# A minibinder against a bacterial histidine phosphatase family protein

The binder covered a patch of this histidine phosphatase family protein made up of an exposed β-strand edge, a neighbouring helix and proline-containing loops. In the starting design, its first strand paired with that edge and its helix lay across the rest. All structures and binding effects described here were computed, and none was measured.

Target sequence: MITDIYLVRHGQPQQNSSISYNTPPGPDLSEHGRNEARQAAAFLADKGIEHLFVSPFARTTQTAEVILETLDLPVTFTNLIQEHGPGESFERVRERVRELIGGAEDSPLTRIALVTHGSPIRATLMELSKDKIDLSKHVYSGGNPAPTCGVWHIQHLDDHTRRFELVFKPV

Starting binder sequence: MIRVEFGDHDIEVDRRKGNLAVELDRDGDELTLRFYLDGREVASISVDAADDPDQAAQLASIARGVRRQAARARRRRR

Predicted complex (target, then binder):
Amino acid sequence: MITDIYLVRHGQPQQNSSISYNTPPGPDLSEHGRNEARQAAAFLADKGIEHLFVSPFARTTQTAEVILETLDLPVTFTNLIQEHGPGESFERVRERVRELIGGAEDSPLTRIALVTHGSPIRATLMELSKDKIDLSKHVYSGGNPAPTCGVWHIQHLDDHTRRFELVFKPV
Amino acid sequence: MIRVEFGDHDIEVDRRKGNLAVELDRDGDELTLRFYLDGREVASISVDAADDPDQAAQLASIARGVRRQAARARRRRR
């Protein structure tokens, strides 16, 4: 049973890139983004995370590289948590994250982290809160619900209650 | 353990069972990521880069990630 989910937004990508942001691979991490990832790794180090799920974009795989230097974890690379694609509905993003979480619930895992993007983070928060979460005060770069390398924590408290909190923002 | 969930592919490789290596091959428009344990191919994923260039780019990003994990595992054994 999954009791804790940490949602990690990728670090800051390189600025002024000619590479399209929302198509794979997207821009690489900037040096600032790598520093953000080191801060997130330090925050996550004592959370008892058992498995890391990683989107297959350049910025997310590189964020995960930095995290995995500190946390030696089993890792799944999966396009289920890739960014919202051209022509893709938000409901399809919700279906993708539901599939990932359902698979994790069918395993012995209890504490997991996802290295992903703004749209899968929004989708996960909305899905698990049954659309009740208020994200109006959490608007960061690009309209995302977290800053780059910001970390949301979703905690299962009982059969009817989850806690949702943005628990980390890098400096 | 390293797992790759990608399109219709679901590859799971236990790097404790041997020395993990990966190879990304291009033959024309076909891009193939191959997984080896102790030099024996145990899995592969192929995409057609002309038909799906986004999936080809994702596969390349995955290949980098897996390669870095394999290198880290070798350093820990020394």

Mutations always refer to the binder. Each variant was built on and compared with the current lead, initially the starting design.

## The proline loop and the strand edge

A57->I, in the binder's helix, was predicted to impair binding. Isoleucine rested against the target's P24 and P25, as alanine had, so the extra bulk found no new partner. Farther along, the binder's R64 and R76 lost their salt bridges to target E65 and D72, possibly through a shift of the helix.

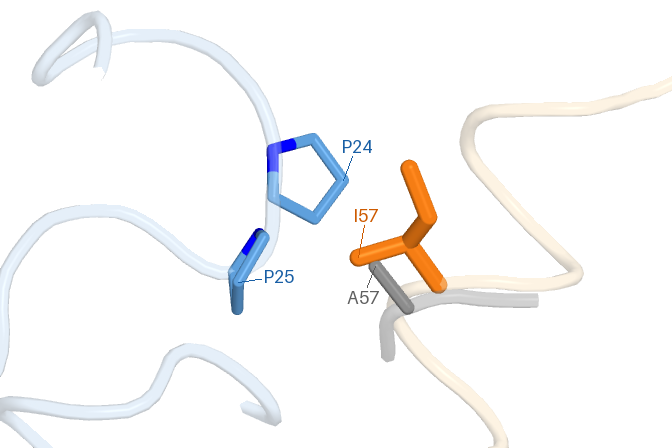
A57->I beside target P24 and P25, with the old side chain in gray, the new one in orange and target residues in blue. Dashes in these pictures mark polar contacts in a single prediction; the text goes by what most predictions agree on, which may be fewer bonds.

Combining R3->L, R15->M and R68->W gave a predicted loss. In the binder's strand, L3 kept the backbone hydrogen bonds to target V75 and F77, but in a loop, M15 gave up arginine's salt bridge to target D72. On the helix, W68 traded a salt bridge with target E65 for packing across E65, L68 and E69. No single mutation could be blamed.

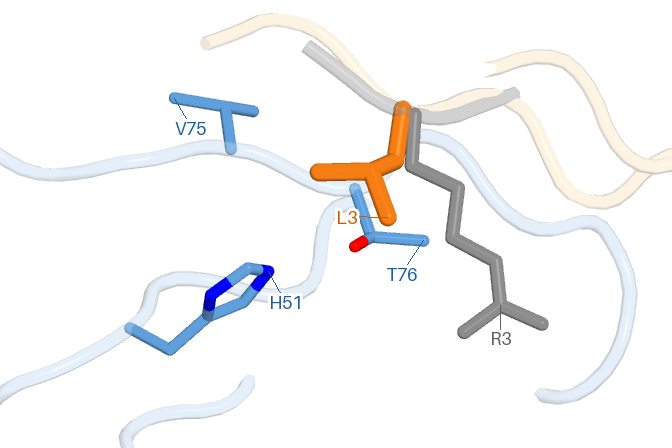
R3->L with target H51, V75 and T76.

R76->K, near the end of the helix, was predicted to be neutral. Lysine kept the positive charge, and with it the packing and salt bridge to target D72. The variant was not carried forward.

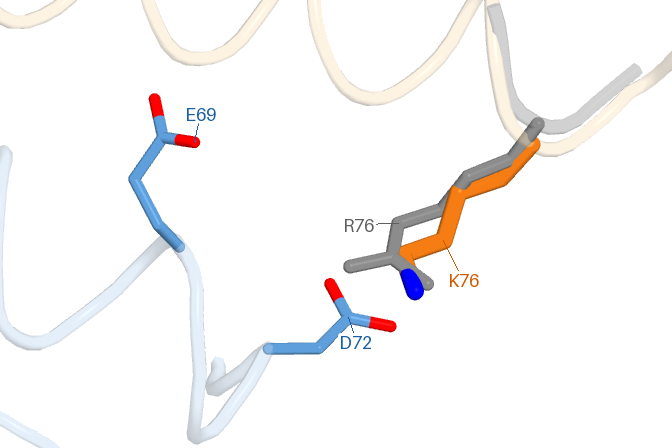
R76->K with target E69 and D72.

On its own, R3->L was expected to reduce affinity. Arginine had lain against target T76 while its backbone paired with V75 and F77, whereas this variant could not be placed reliably on the target. Leucine had preserved that pairing in the earlier combination, so the cause remained unclear.

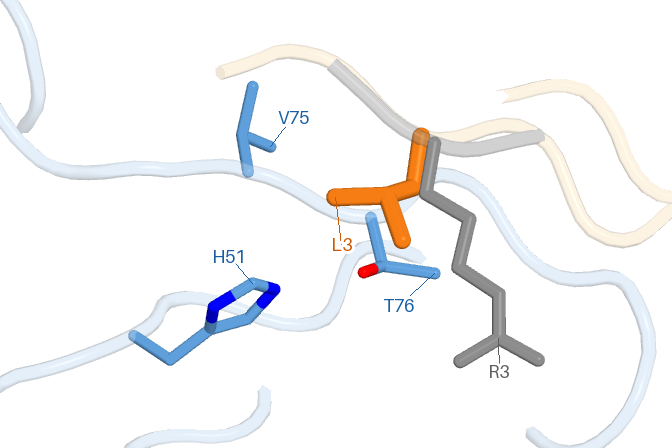
R3->L near target H51, V75 and T76.

## Facing the target's helix

R64->E left predicted binding essentially unchanged. This helix arginine had touched target Q62 and formed a salt bridge with E65, but it also sat near the positive R34. Glutamate made no lasting contact, so an attraction and a repulsion may have disappeared together.

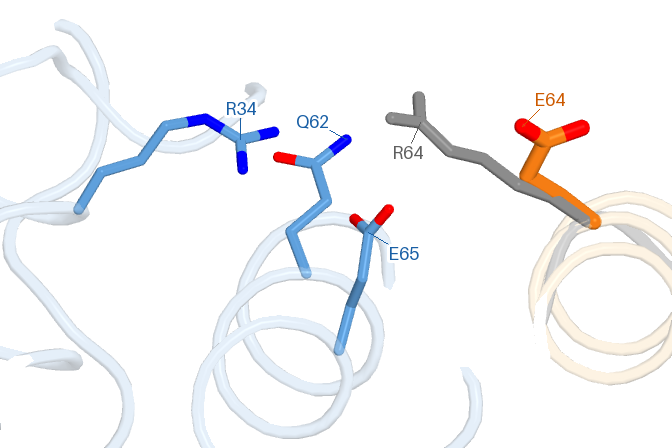
R64->E with target R34, Q62 and E65.

One helical turn along, R68->K was predicted to be neutral. Lysine still leaned on target E65 but formed no salt bridge, suggesting that the ion pair contributed little. The starting design remained the current lead.

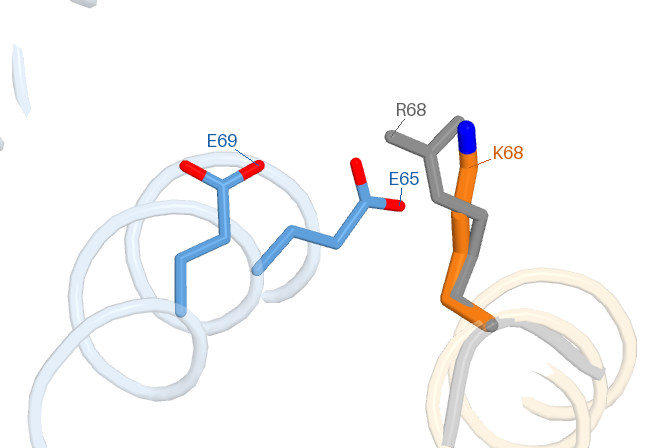
R68->K with target E65 and E69.

Together, G7->A, G65->R and Q69->E were predicted to be strongly deleterious. The binder's loop G7 and helix G65 had only grazed target N79 and F77, respectively, while its Q69 lay against target L68. No dependable binding arrangement emerged for the variant. Arginine may have crowded a space that suited glycine, or glutamate may have fared poorly beside a nonpolar side chain, but the effects were not separated.

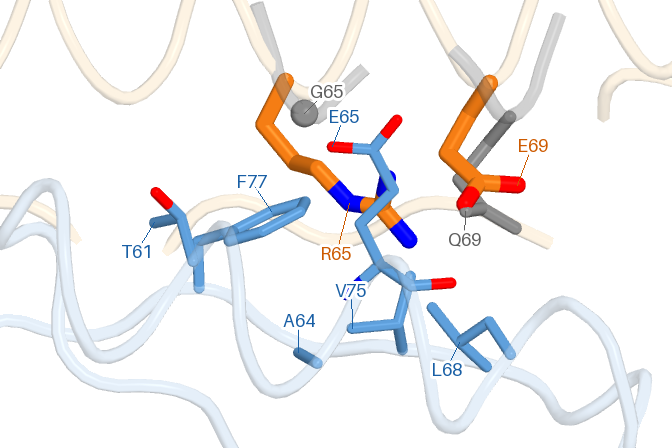
G65->R and Q69->E with target T61, A64, E65, L68, V75 and F77.

## Between the binder's strand and helix

F6->L, in the binder's strand, produced a large predicted gain and was carried forward. Both residues contacted target N79. Elsewhere, the binder's R72 gained a salt bridge to target E69, while its R76 stopped packing against D72. These changes hardly explained so large an effect, though the smaller leucine may have let strand and helix settle better.

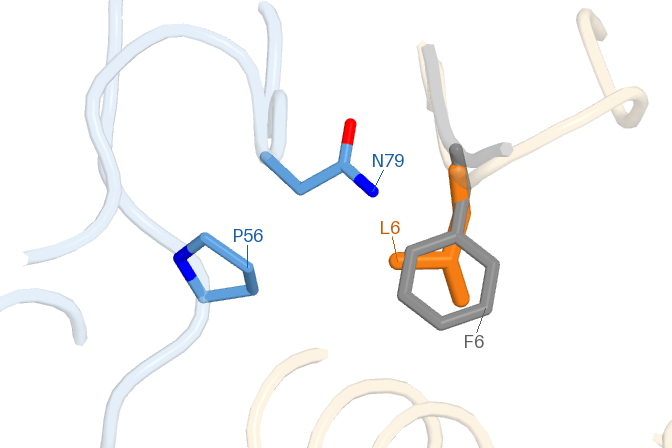
F6->L with target P56 and N79.

Q69->L was predicted to improve binding, and it joined L6 in the current lead. Glutamine and leucine both met target L68 from the binder's helix. Replacing a polar amide with a hydrocarbon side chain probably suited that nonpolar partner and reduced the cost of shedding water.

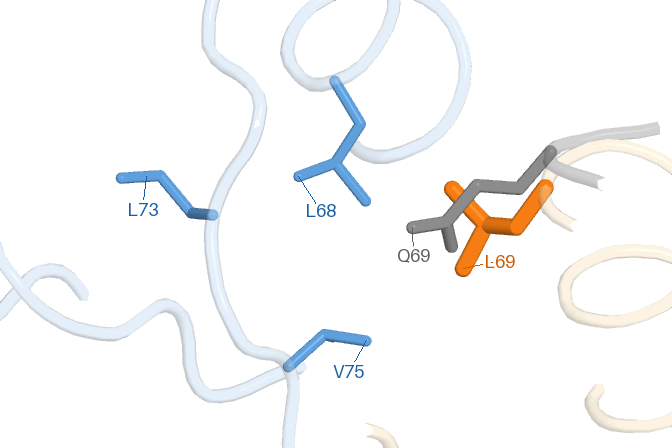
Q69->L with target L68, L73 and V75.

Next door, R68->Q had no appreciable predicted effect and was not kept. Glutamine retained the contact with target E65 without the salt bridge, again suggesting that the charge was dispensable.

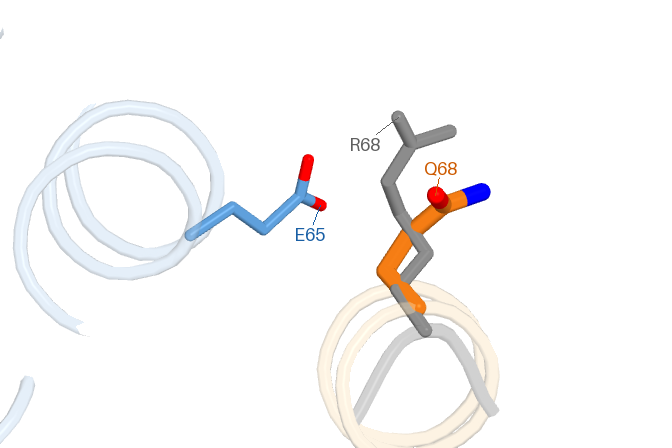
R68->Q with target E65.

Shortening a helix side chain with I62->V was predicted to be neutral, so isoleucine stayed. Valine still reached target P56 and F77. The binder's L6 picked up a contact with P56 while its I2 lost one with F77, consistent with an even exchange within the hydrophobic cluster.

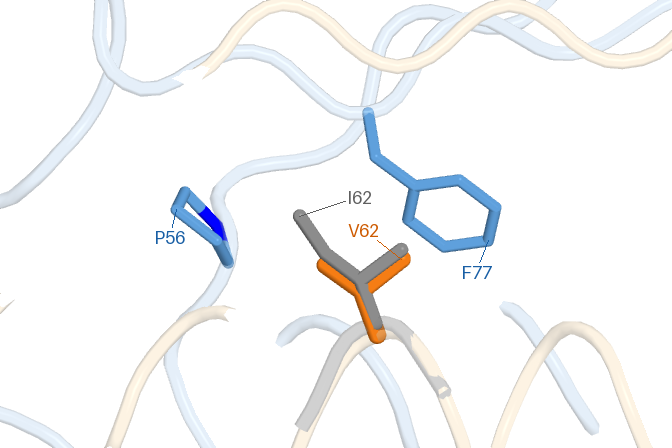
I62->V with target P56 and F77.

The charge reversal R68->E was not expected to alter affinity much. Glutamate remained against target E65, now placing two negative charges together where there had been a salt bridge. Solvent may have screened the pair. The current lead kept arginine.

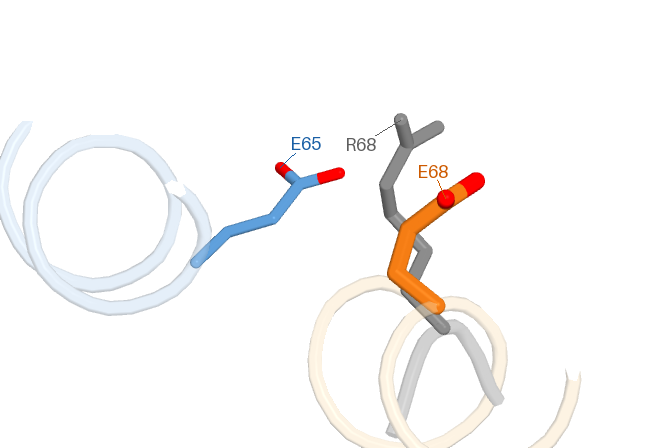
R68->E with target E65.

## Along the strand edge and around the prolines

At the binder's N-terminus, M1->I was predicted to be deleterious. The backbone hydrogen bond to target V75 persisted, so the contacts offered no explanation.

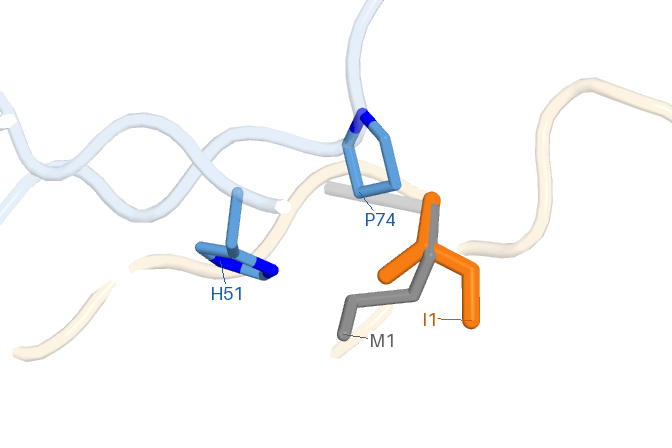
M1->I with target H51 and P74.

The helix mutations Q58->M, S61->T and R76->K together were expected to enhance affinity, and all were carried forward. M58 lost glutamine's hydrogen bond to target Q82 but lay against P24, P56, N79 and Q82. Serine had only brushed the target, whereas the binder's T61, with its extra methyl group, nestled against target P56, F57 and T61. K76 dropped the hydrogen bond that arginine had by then been making to the backbone of target E69.

Elsewhere, the binder's G7 gained a backbone hydrogen bond to target N79, and its R64 lost its contacts. Because R76->K had been neutral in the starting design, fuller packing around target P56 was the likelier source of the gain, although neither M58 nor T61 was tried alone.

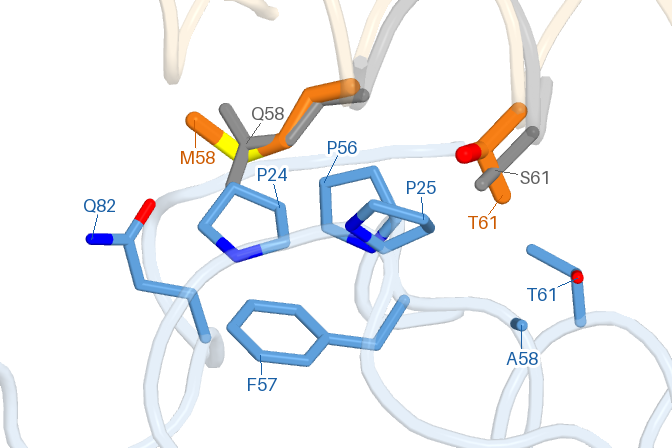
Q58->M and S61->T with target P24, P25, P56, F57, A58, T61 and Q82.

E5->S, in the binder's strand, made little predicted difference and was not adopted. Serine lost the contact with target T76 and the hydrogen bond to T78, but still touched T78 and paired through its backbone with F77 and N79. The main chain apparently mattered more here than the side chain.

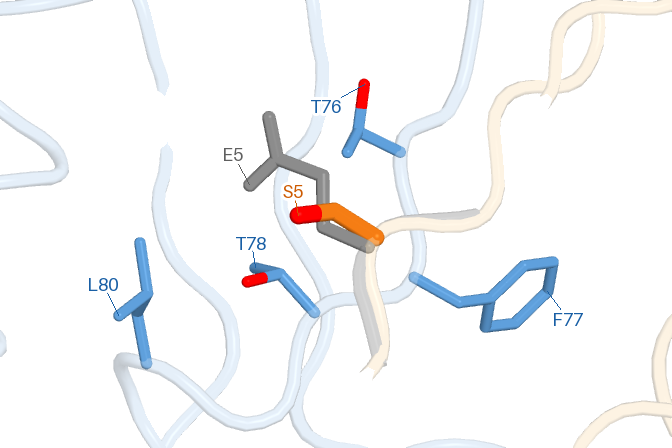
E5->S with target T76, F77, T78 and L80.

M1->W brought a predicted loss. Tryptophan kept the backbone hydrogen bond to target V75 and added contacts with H51 and P74, so touching more of the target was not enough. Since isoleucine had also lost, methionine's flexible, unbranched chain may have suited the position better.

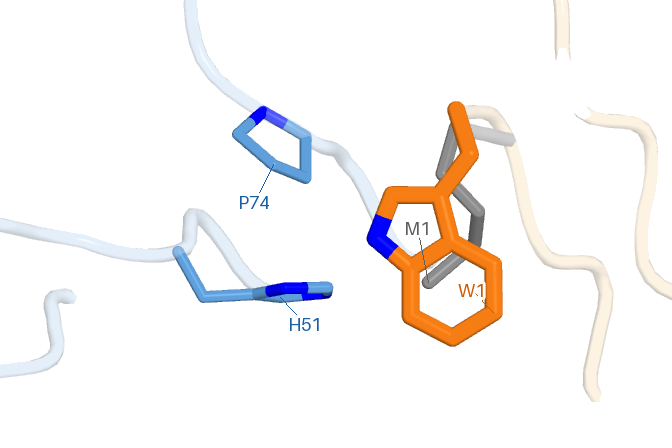
M1->W with target H51 and P74.

Applied to the current lead, A57->I was predicted to be neutral and was not kept. Alanine now touched only target P24, and isoleucine extended the contact to P25. The mutation had been unfavorable in the starting design, so its effect seemed to depend on the surrounding sequence.

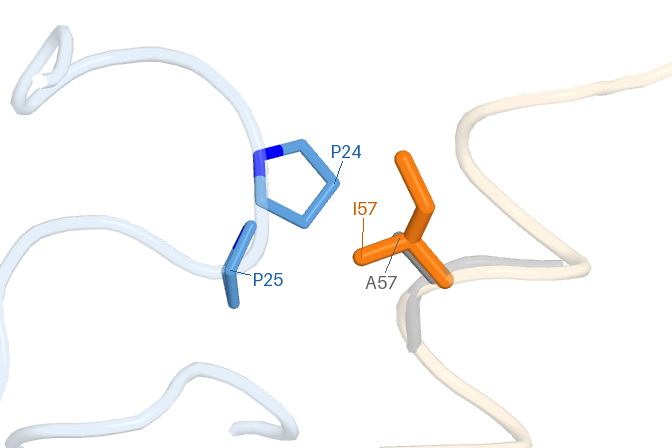
A57->I with target P24 and P25.

## The whole interface

The best design carried F6->L, Q58->M, S61->T, Q69->L and R76->K. It showed a large predicted gain over the start, with a confidently modelled interface.

Final binder sequence: MIRVELGDHDIEVDRRKGNLAVELDRDGDELTLRFYLDGREVASISVDAADDPDQAAMLATIARGVRRLAARARRKRR

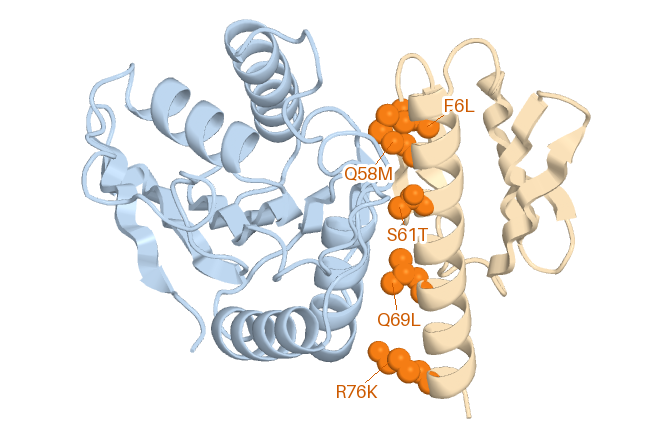
The final complex, with the target in pale blue, the binder in pale orange and side chains that differ from the start as orange spheres.

The predictions favored a binder strand whose backbone, at positions 1, 3, 5 and 7, hydrogen-bonded to target V75, F77 and N79. Methionine was preferred at position 1, arginine at 3 and leucine at 6, while position 5 accepted glutamate or serine.

Beside that strand, they favored moderately sized, largely nonpolar side chains. The binder's M58 and T61, introduced together, covered the region around target P56. Its I62 (or valine), I2 and V66 met target F77, and its L69 bridged target L68 and F77. Alanine sufficed at position 57. Charge along the binder's helix mattered less, since individual changes at 64, 68 and 76 were predicted to be neutral.

The predictions argued against isoleucine or tryptophan at position 1, leucine at 3, and the combination of A7, R65 and E69 in the binder.